Designing a nanobody against a bacterial PIN domain-containing protein

The site on this bacterial PIN domain-containing protein poses a problem of mixed chemistry. Leucine, isoleucine and tryptophan side chains lie close to charged and polar groups on helices and loops. A binder has to fit the nonpolar surface while compensating any polar groups from which it strips water. The binder here is a nanobody (VHH) of 119 residues, numbered sequentially along its chain rather than by an antibody scheme.

Target sequence: MSLNHYFLDASYIIALEIRDDQNHQKTTKHWQDLDKKDLKLTTTSYVFDEVVTFLNSRNLHSKAVEVGKRLINSSVVQFIHVDEKVFFDSWDLFQKYNDKSYSLTDCISFTIMRQLNINNALTFDQHFAQAGFQKIP

Starting nanobody sequence: EVQLVESGGGVVQPGGSLRLSCAASGFDIEEYAMSWVRQAPGKGPEWVSRITGSGGTTYYADSVKGRFTISRDNSKNTLYLQMNSLRPEDTALYYCARWVGLGDPDWSSSQGTLVTVSS

Structure prediction before any mutation:
Amino acid sequence: MSLNHYFLDASYIIALEIRDDQNHQKTTKHWQDLDKKDLKLTTTSYVFDEVVTFLNSRNLHSKAVEVGKRLINSSVVQFIHVDEKVFFDSWDLFQKYNDKSYSLTDCISFTIMRQLNINNALTFDQHFAQAGFQKIP
Amino acid sequence: EVQLVESGGGVVQPGGSLRLSCAASGFDIEEYAMSWVRQAPGKGPEWVSRITGSGGTTYYADSVKGRFTISRDNSKNTLYLQMNSLRPEDTALYYCARWVGLGDPDWSSSQGTLVTVSS
């Protein structure tokens, strides 16, 4: 059983890929030091959309294509294409959190993490900690 | 243009030593984690060693621990692999590779340097 399984959130990807991100140096050090043996990173089609759309909206189309290709081709990244059941379960969750600022993407991430028993998230977003997960770094 | 050019391979007897070099251009080696990967005839690629960009922390495959040393010289933009106590099973084409973002290490544009260990 691998103990090296993380959910990969958009904020971590952006921090690693964008040199000017306030967390770039911290993330680069963390990623380079992370044990790669049996590493598995789970993420979702909604996280992918968020990252690529963010970069494109910042007039970084060629960077968005590079990052997208790296994510798709990575041997350690597993994409979960969000299906109808996950989408509507997450929409129900989003509606219930009327006193939180969780995005729909967050709710999808939480749904997938619970389904797959993933407790550790690579993220800078405090929403993961608020939802009961471990925020890493 | 990013380039990685390996050198230093050759034919050596078991127990011998070789030092491999990888000259990098088009980027600063200090900013990236770098690896040595090898591919023996008829086998898939095998990761050998990694050195981080910042701090220079090193990692090794179990098959080479204690015999191989990865290092770099940032002023020459060059990665090294010192290989001691060589064994016939170390025979392979050796590549250096750069880690970019969350991508796998990439050596697809390099030719590698051949190490042959035989009596």

All structures and binding outcomes here are computed rather than measured. Each trial edits the working design, meaning the best one so far, and is compared with it.

In trial 1, the binder undergoes G101M, and its complex with the target is predicted to form far less readily. The binder's Gly101 lies in CDR3, the third of the nanobody's recognition loops, where its backbone hydrogen bonds to the target's Trp31. With methionine there, no reliable arrangement of the complex emerges. Glycine fits tight spaces and allows backbone angles that other residues resist, so the long side chain may crowd the interface or reshape the loop. The starting sequence remains the working design.

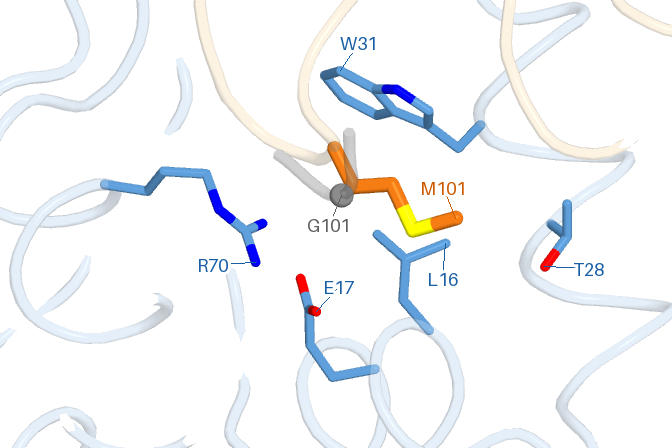
G101M is shown with the old side chain in gray, the new one in orange, and target residues Leu16, Glu17, Thr28, Trp31 and Arg70 in blue. In every panel, a dashed line is a polar contact in that particular model; the text follows the consensus of the predictions, so the two can differ.

In trial 2, the L102W variant is predicted to engage the target far less strongly than the working design. The binder's Leu102 nestles among the target's Leu8, Ile13, Leu16, Trp31 and Leu71, while its backbone hydrogen bonds to target Ser74. The tryptophan variant cannot be placed on the target with confidence. Both side chains are hydrophobic, so the likely difficulty is shape: a broad, rigid indole may not fit a pocket that accepts leucine. Leu102 stays.

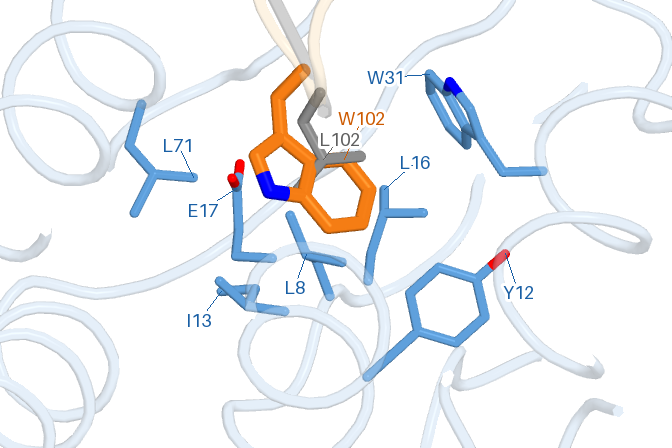
L102W is shown among target residues including Leu8, Ile13, Leu16, Trp31 and Leu71.

In terms of predicted binding, T57K in trial 3 makes the binder superior to the working design. The binder's Thr57, in CDR2, only grazes the target's Asp33. Lysine lies against that aspartate and forms a salt bridge with it, a pairing of opposite charges. There are possible costs, since the new charge is near the target's positive Lys29, and binder Leu102 loses its backbone bond to target Ser74. The gain at Asp33 apparently outweighs them, and T57K enters the working design.

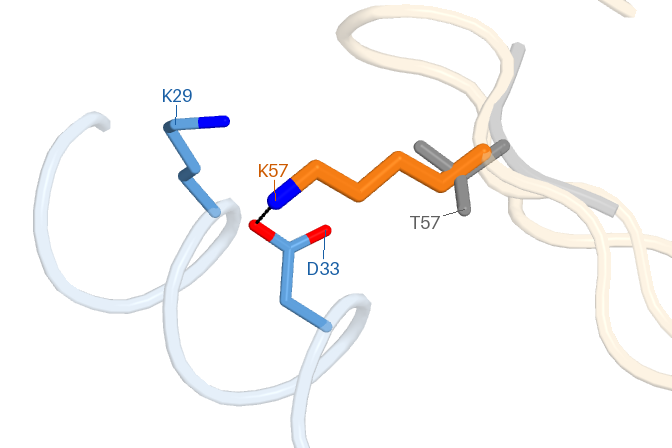
T57K is shown with target residues Lys29 and Asp33.

Once G53N/L102V is in the sequence, in trial 4, predicted affinity is much lower. In the working design, the backbone of binder Gly53 hydrogen bonds to target Gln32. Binder Leu102 now rests against the target's Leu8, Ile13, Leu16 and Trp31, with a backbone bond to Glu17. The double variant yields no trustworthy model of the complex. Valine may be too short to fill the pocket, but asparagine arrives at the same time, so the loss cannot be assigned to either edit. Neither is kept.

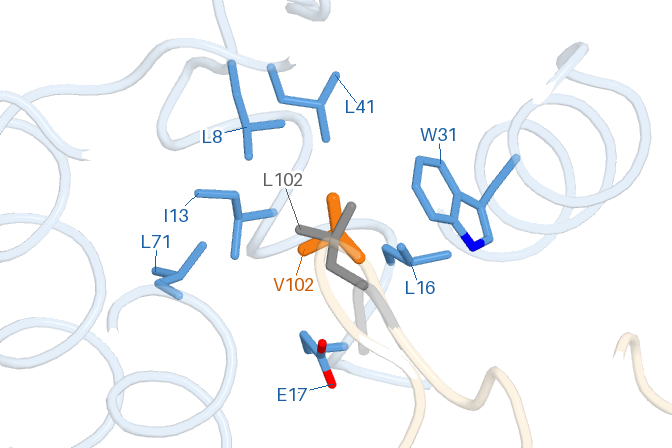
L102V is shown with target residues including Leu8, Ile13, Leu16, Glu17 and Trp31.

One would expect the Y59H variant of trial 5 to bind the target more weakly than the working design. The binder's Tyr59, just beyond the CDR2 loop, leans on target Asp33 and hydrogen bonds to its backbone. Histidine hardly reaches that residue. Nearby, binder Arg50 loses its hydrogen bond to the backbone of target Leu34, and binder Lys57 no longer lies snugly against Asp33. The smaller, more polar ring seems to support this whole patch less well, and tyrosine is retained.

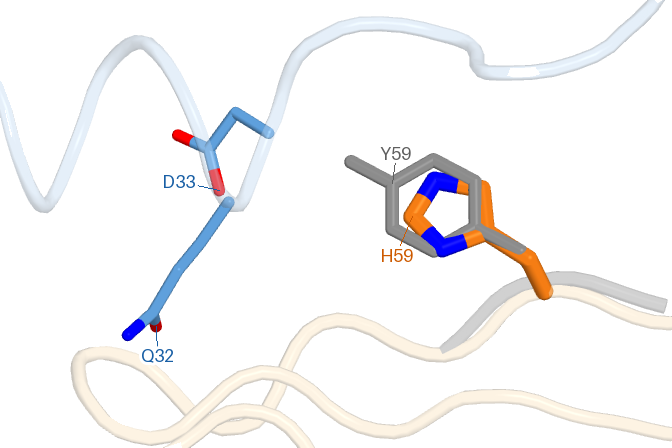
Y59H is shown beside target residues Gln32 and Asp33.

The T52Q/G101M change in trial 6 badly hurts predicted binding. Beforehand, binder Thr52 sits against target Gln32, and binder Gly101 makes its backbone bond to target Trp31. Afterwards, the nanobody's position is too uncertain for contacts to be read. G101M alone had a similar effect in trial 1 and could account for this one, so the pair says little about glutamine at position 52. Both edits are dropped.

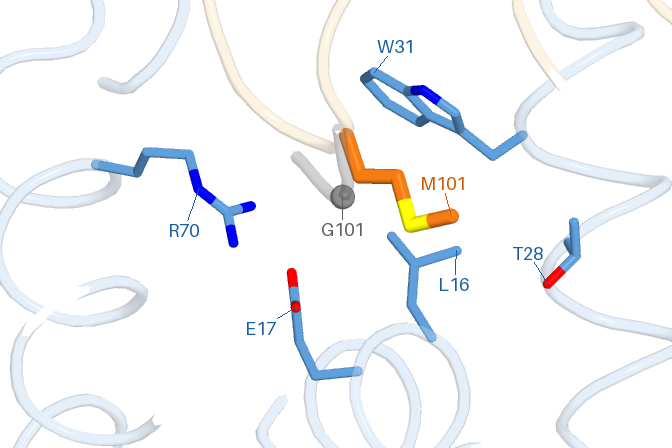
G101M is shown with target residues Leu16, Glu17, Thr28, Trp31 and Arg70.

When the binder undergoes V100E in trial 7, the complex is expected to form less readily. The binder's Val100, in CDR3, rests against the target's Arg70. Glutamate might look like a natural partner for arginine, yet in the model it also just rests there, with no salt bridge. It may pay for partly removing its charge from water and get little in return. Valine stays.

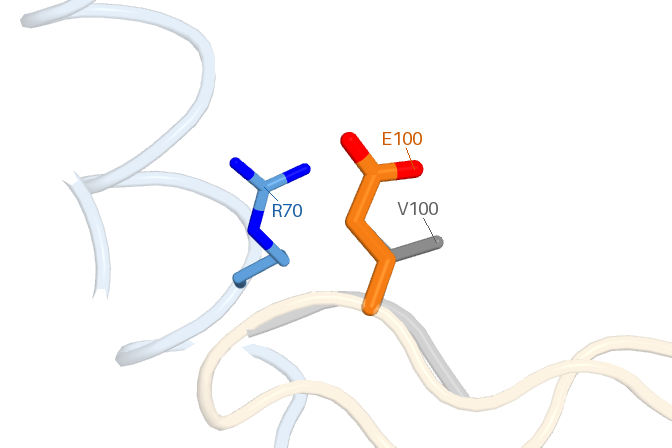
V100E is shown next to target residue Arg70.

In trial 8, the A33G variant is modelled as engaging the target less strongly than the working design. The binder's Ala33, in CDR1, presses against target Gln32, and glycine leaves only a glancing contact. Removing the methyl group probably opens a small gap, and it may also make the backbone more flexible. Alanine is kept.

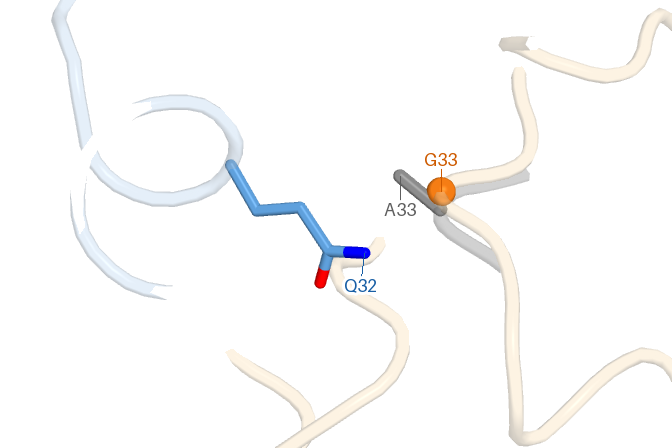
A33G is shown with target residue Gln32.

As a predicted binder, the L102Q variant of trial 9 is far inferior to the working design. Glutamine still touches the target's Leu8 and Trp31 and reaches Leu41, but it gives up leucine's contacts with Ile13 and Leu16. Its backbone bond goes to target Ser74 instead of Glu17, and binder Glu31 gains a backbone hydrogen bond to target Gln32. Since glutamine is close to leucine in size, polarity is the likely problem: an amide among nonpolar side chains has few partners to replace water. The edit is discarded.

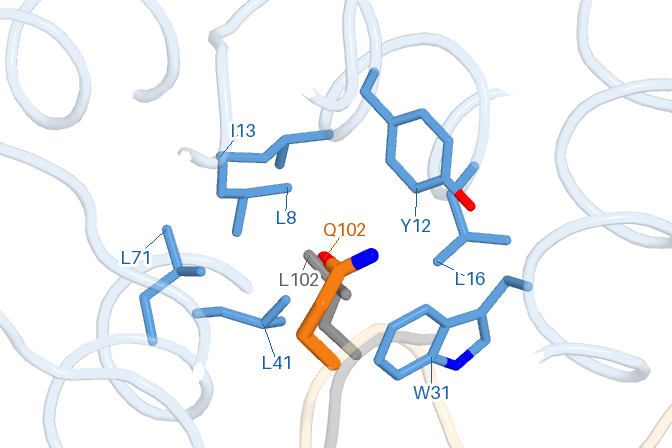
L102Q is shown among target residues including Leu8, Ile13, Leu16, Trp31 and Leu41.

With Y59K in the sequence in trial 10, computed affinity is lower. Binder Tyr59 both touches target Asp33 and bonds to its backbone, whereas lysine finds no lasting partner. Binder Arg50 again loses its bond to the backbone of target Leu34, although it now touches target Lys36, and binder Leu102 picks up target Leu71. Lysine suits position 57, but position 59 appears to be better served by a broad ring than by a flexible, charged chain. The working design is unchanged.

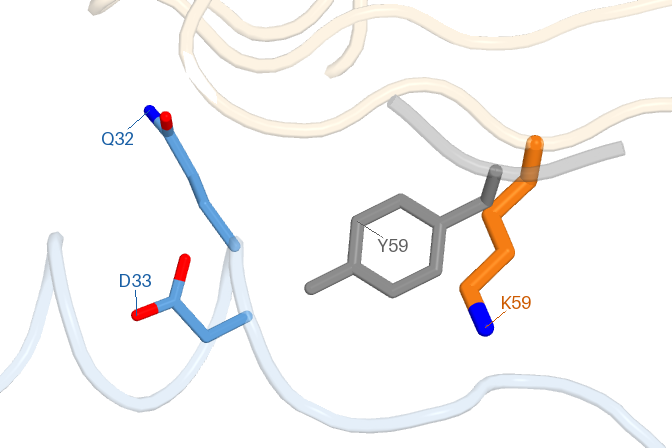
Y59K is shown beside target residues Gln32 and Asp33.

The T52V/L102K variant of trial 11 is expected to bind far more weakly than the working design. It gives no dependable bound structure, so the fate of binder Thr52's contact with target Gln32, and of binder Leu102's pocket contacts, is unknown. Valine replaces threonine's hydroxyl with a methyl, while lysine brings a charge to a position that faces nonpolar residues. Trouble from lysine would fit the other results at position 102, but this trial does not separate the edits. Neither is carried forward.

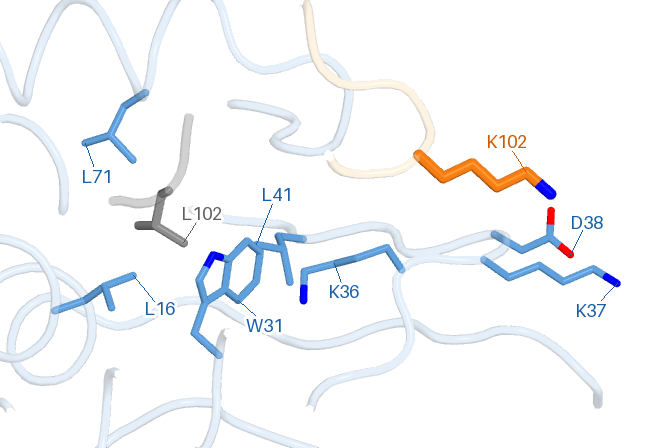
L102K is laid onto the earlier design's pose, with target residues including Leu16, Trp31, Lys36, Leu41 and Leu71.

The W107D change in trial 12 hurts predicted binding. The binder's Trp107 lies where CDR3 returns to the framework, and neither it nor aspartate makes a consistent contact with the target. Even so, binder Glu31 loses its salt bridge to target Arg19, and binder Lys57 loses its close fit against target Asp33. Direct contacts at position 107 do not explain the result, though the tryptophan may help support the nanobody's own structure. It is retained.

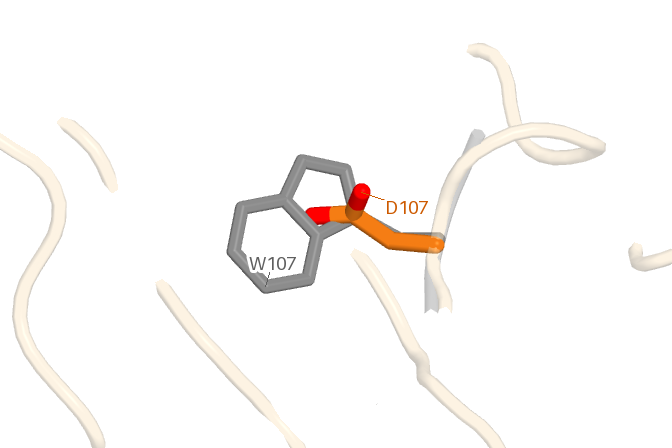
W107D is shown with no target residue close enough to be drawn.

If the binder takes on G53Q, as in trial 13, its complex is predicted to form about as readily as before. Glutamine preserves the backbone hydrogen bond from binder position 53 to target Gln32 and adds a side-chain bond to the same residue. There is evidently room for a side chain, but the new bond may only repay the cost of ordering it and displacing water. The working design keeps Gly53.

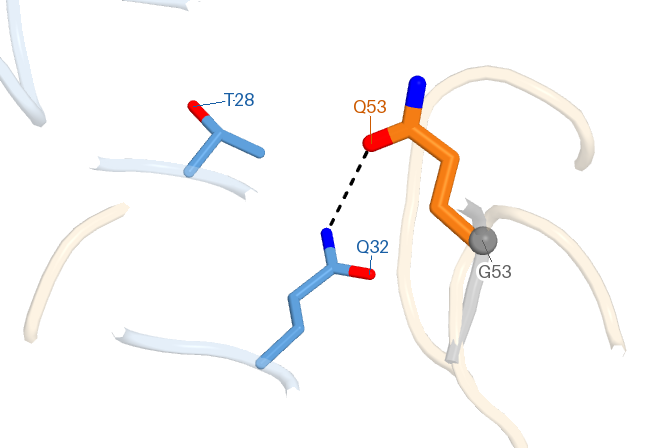
G53Q is shown with target residues Thr28 and Gln32.

In trial 14, the G56S variant is predicted to engage the target more strongly than the working design. The binder's Gly56, in CDR2, has no persistent target contact, and serine only brushes target Asp33. Binder Tyr59, however, gains a contact with target Asp35. Serine may favor a loop shape that seats its neighbors better, although these small contact changes explain the result only in part. G56S joins T57K in the working design.

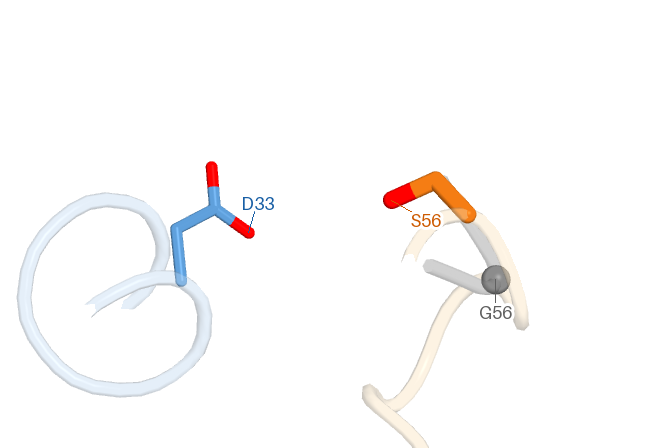
G56S is shown near target residue Asp33.

In terms of modelled binding, T52N/Y59F in trial 15 makes the binder superior to the working design. Binder Asn52 keeps threonine's contact with target Gln32 and adds a hydrogen bond to target Asp33. Binder Phe59 lacks tyrosine's hydroxyl and loses the bond to the Asp33 backbone, but its ring lies along the target's Asp33, Leu34 and Asp35. Binder Lys57 now bonds to the Asp33 backbone, and binder Arg50 settles against target Lys36. Neighboring residues seem to take over the hydrogen bonding while the ring covers more surface. Neither edit can be credited alone, and both are kept.

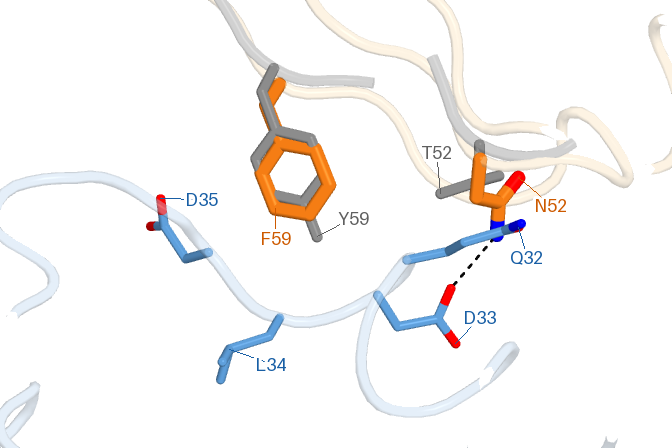
T52N/Y59F is shown with target residues Gln32, Asp33, Leu34 and Asp35.

The best design overall carries T52N/G56S/T57K/Y59F and is predicted to bind far better than the starting nanobody.

Final nanobody sequence: EVQLVESGGGVVQPGGSLRLSCAASGFDIEEYAMSWVRQAPGKGPEWVSRINGSGSKTFYADSVKGRFTISRDNSKNTLYLQMNSLRPEDTALYYCARWVGLGDPDWSSSQGTLVTVSS

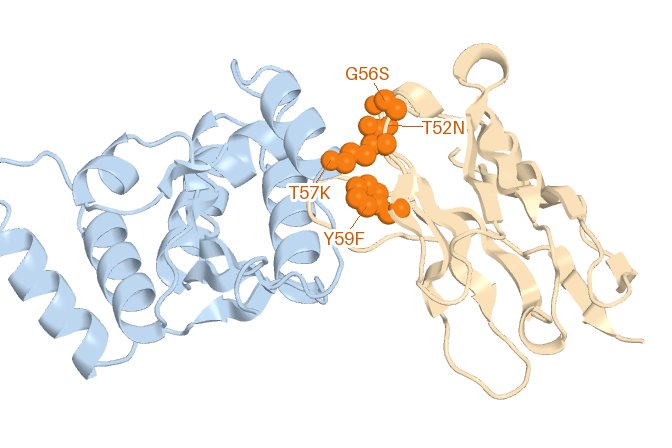
The whole final complex is shown with the target in pale blue, the binder in pale orange, and the side chains that differ from the start as orange spheres.

The predictions favor a binder that anchors CDR3 in the nonpolar pocket formed by the target's Leu8, Ile13, Leu16 and Trp31. That means leucine at binder position 102, glycine at 101 with its backbone bonded to target Trp31, and valine rather than glutamate at 100, against target Arg70. Around this anchor, binder Asp104 hydrogen bonds to target Ser75, while binder Glu31 and Asp62 form salt bridges with target Arg19 and Lys37 respectively, though no trial edits those positions.

They also favor close coverage of the target from Gln32 to Asp35, the stretch faced by all the retained edits. On the binder, this calls for alanine at 33, serine at 56, lysine at 57 and a six-membered aromatic ring at 59, best as phenylalanine paired with asparagine at 52. Position 53 accepts glycine or glutamine. The changes to avoid, according to these predictions, are a much bulkier or a polar side chain at 102, methionine at 101, histidine or lysine at 59, loss of the methyl at 33, and aspartate in place of Trp107.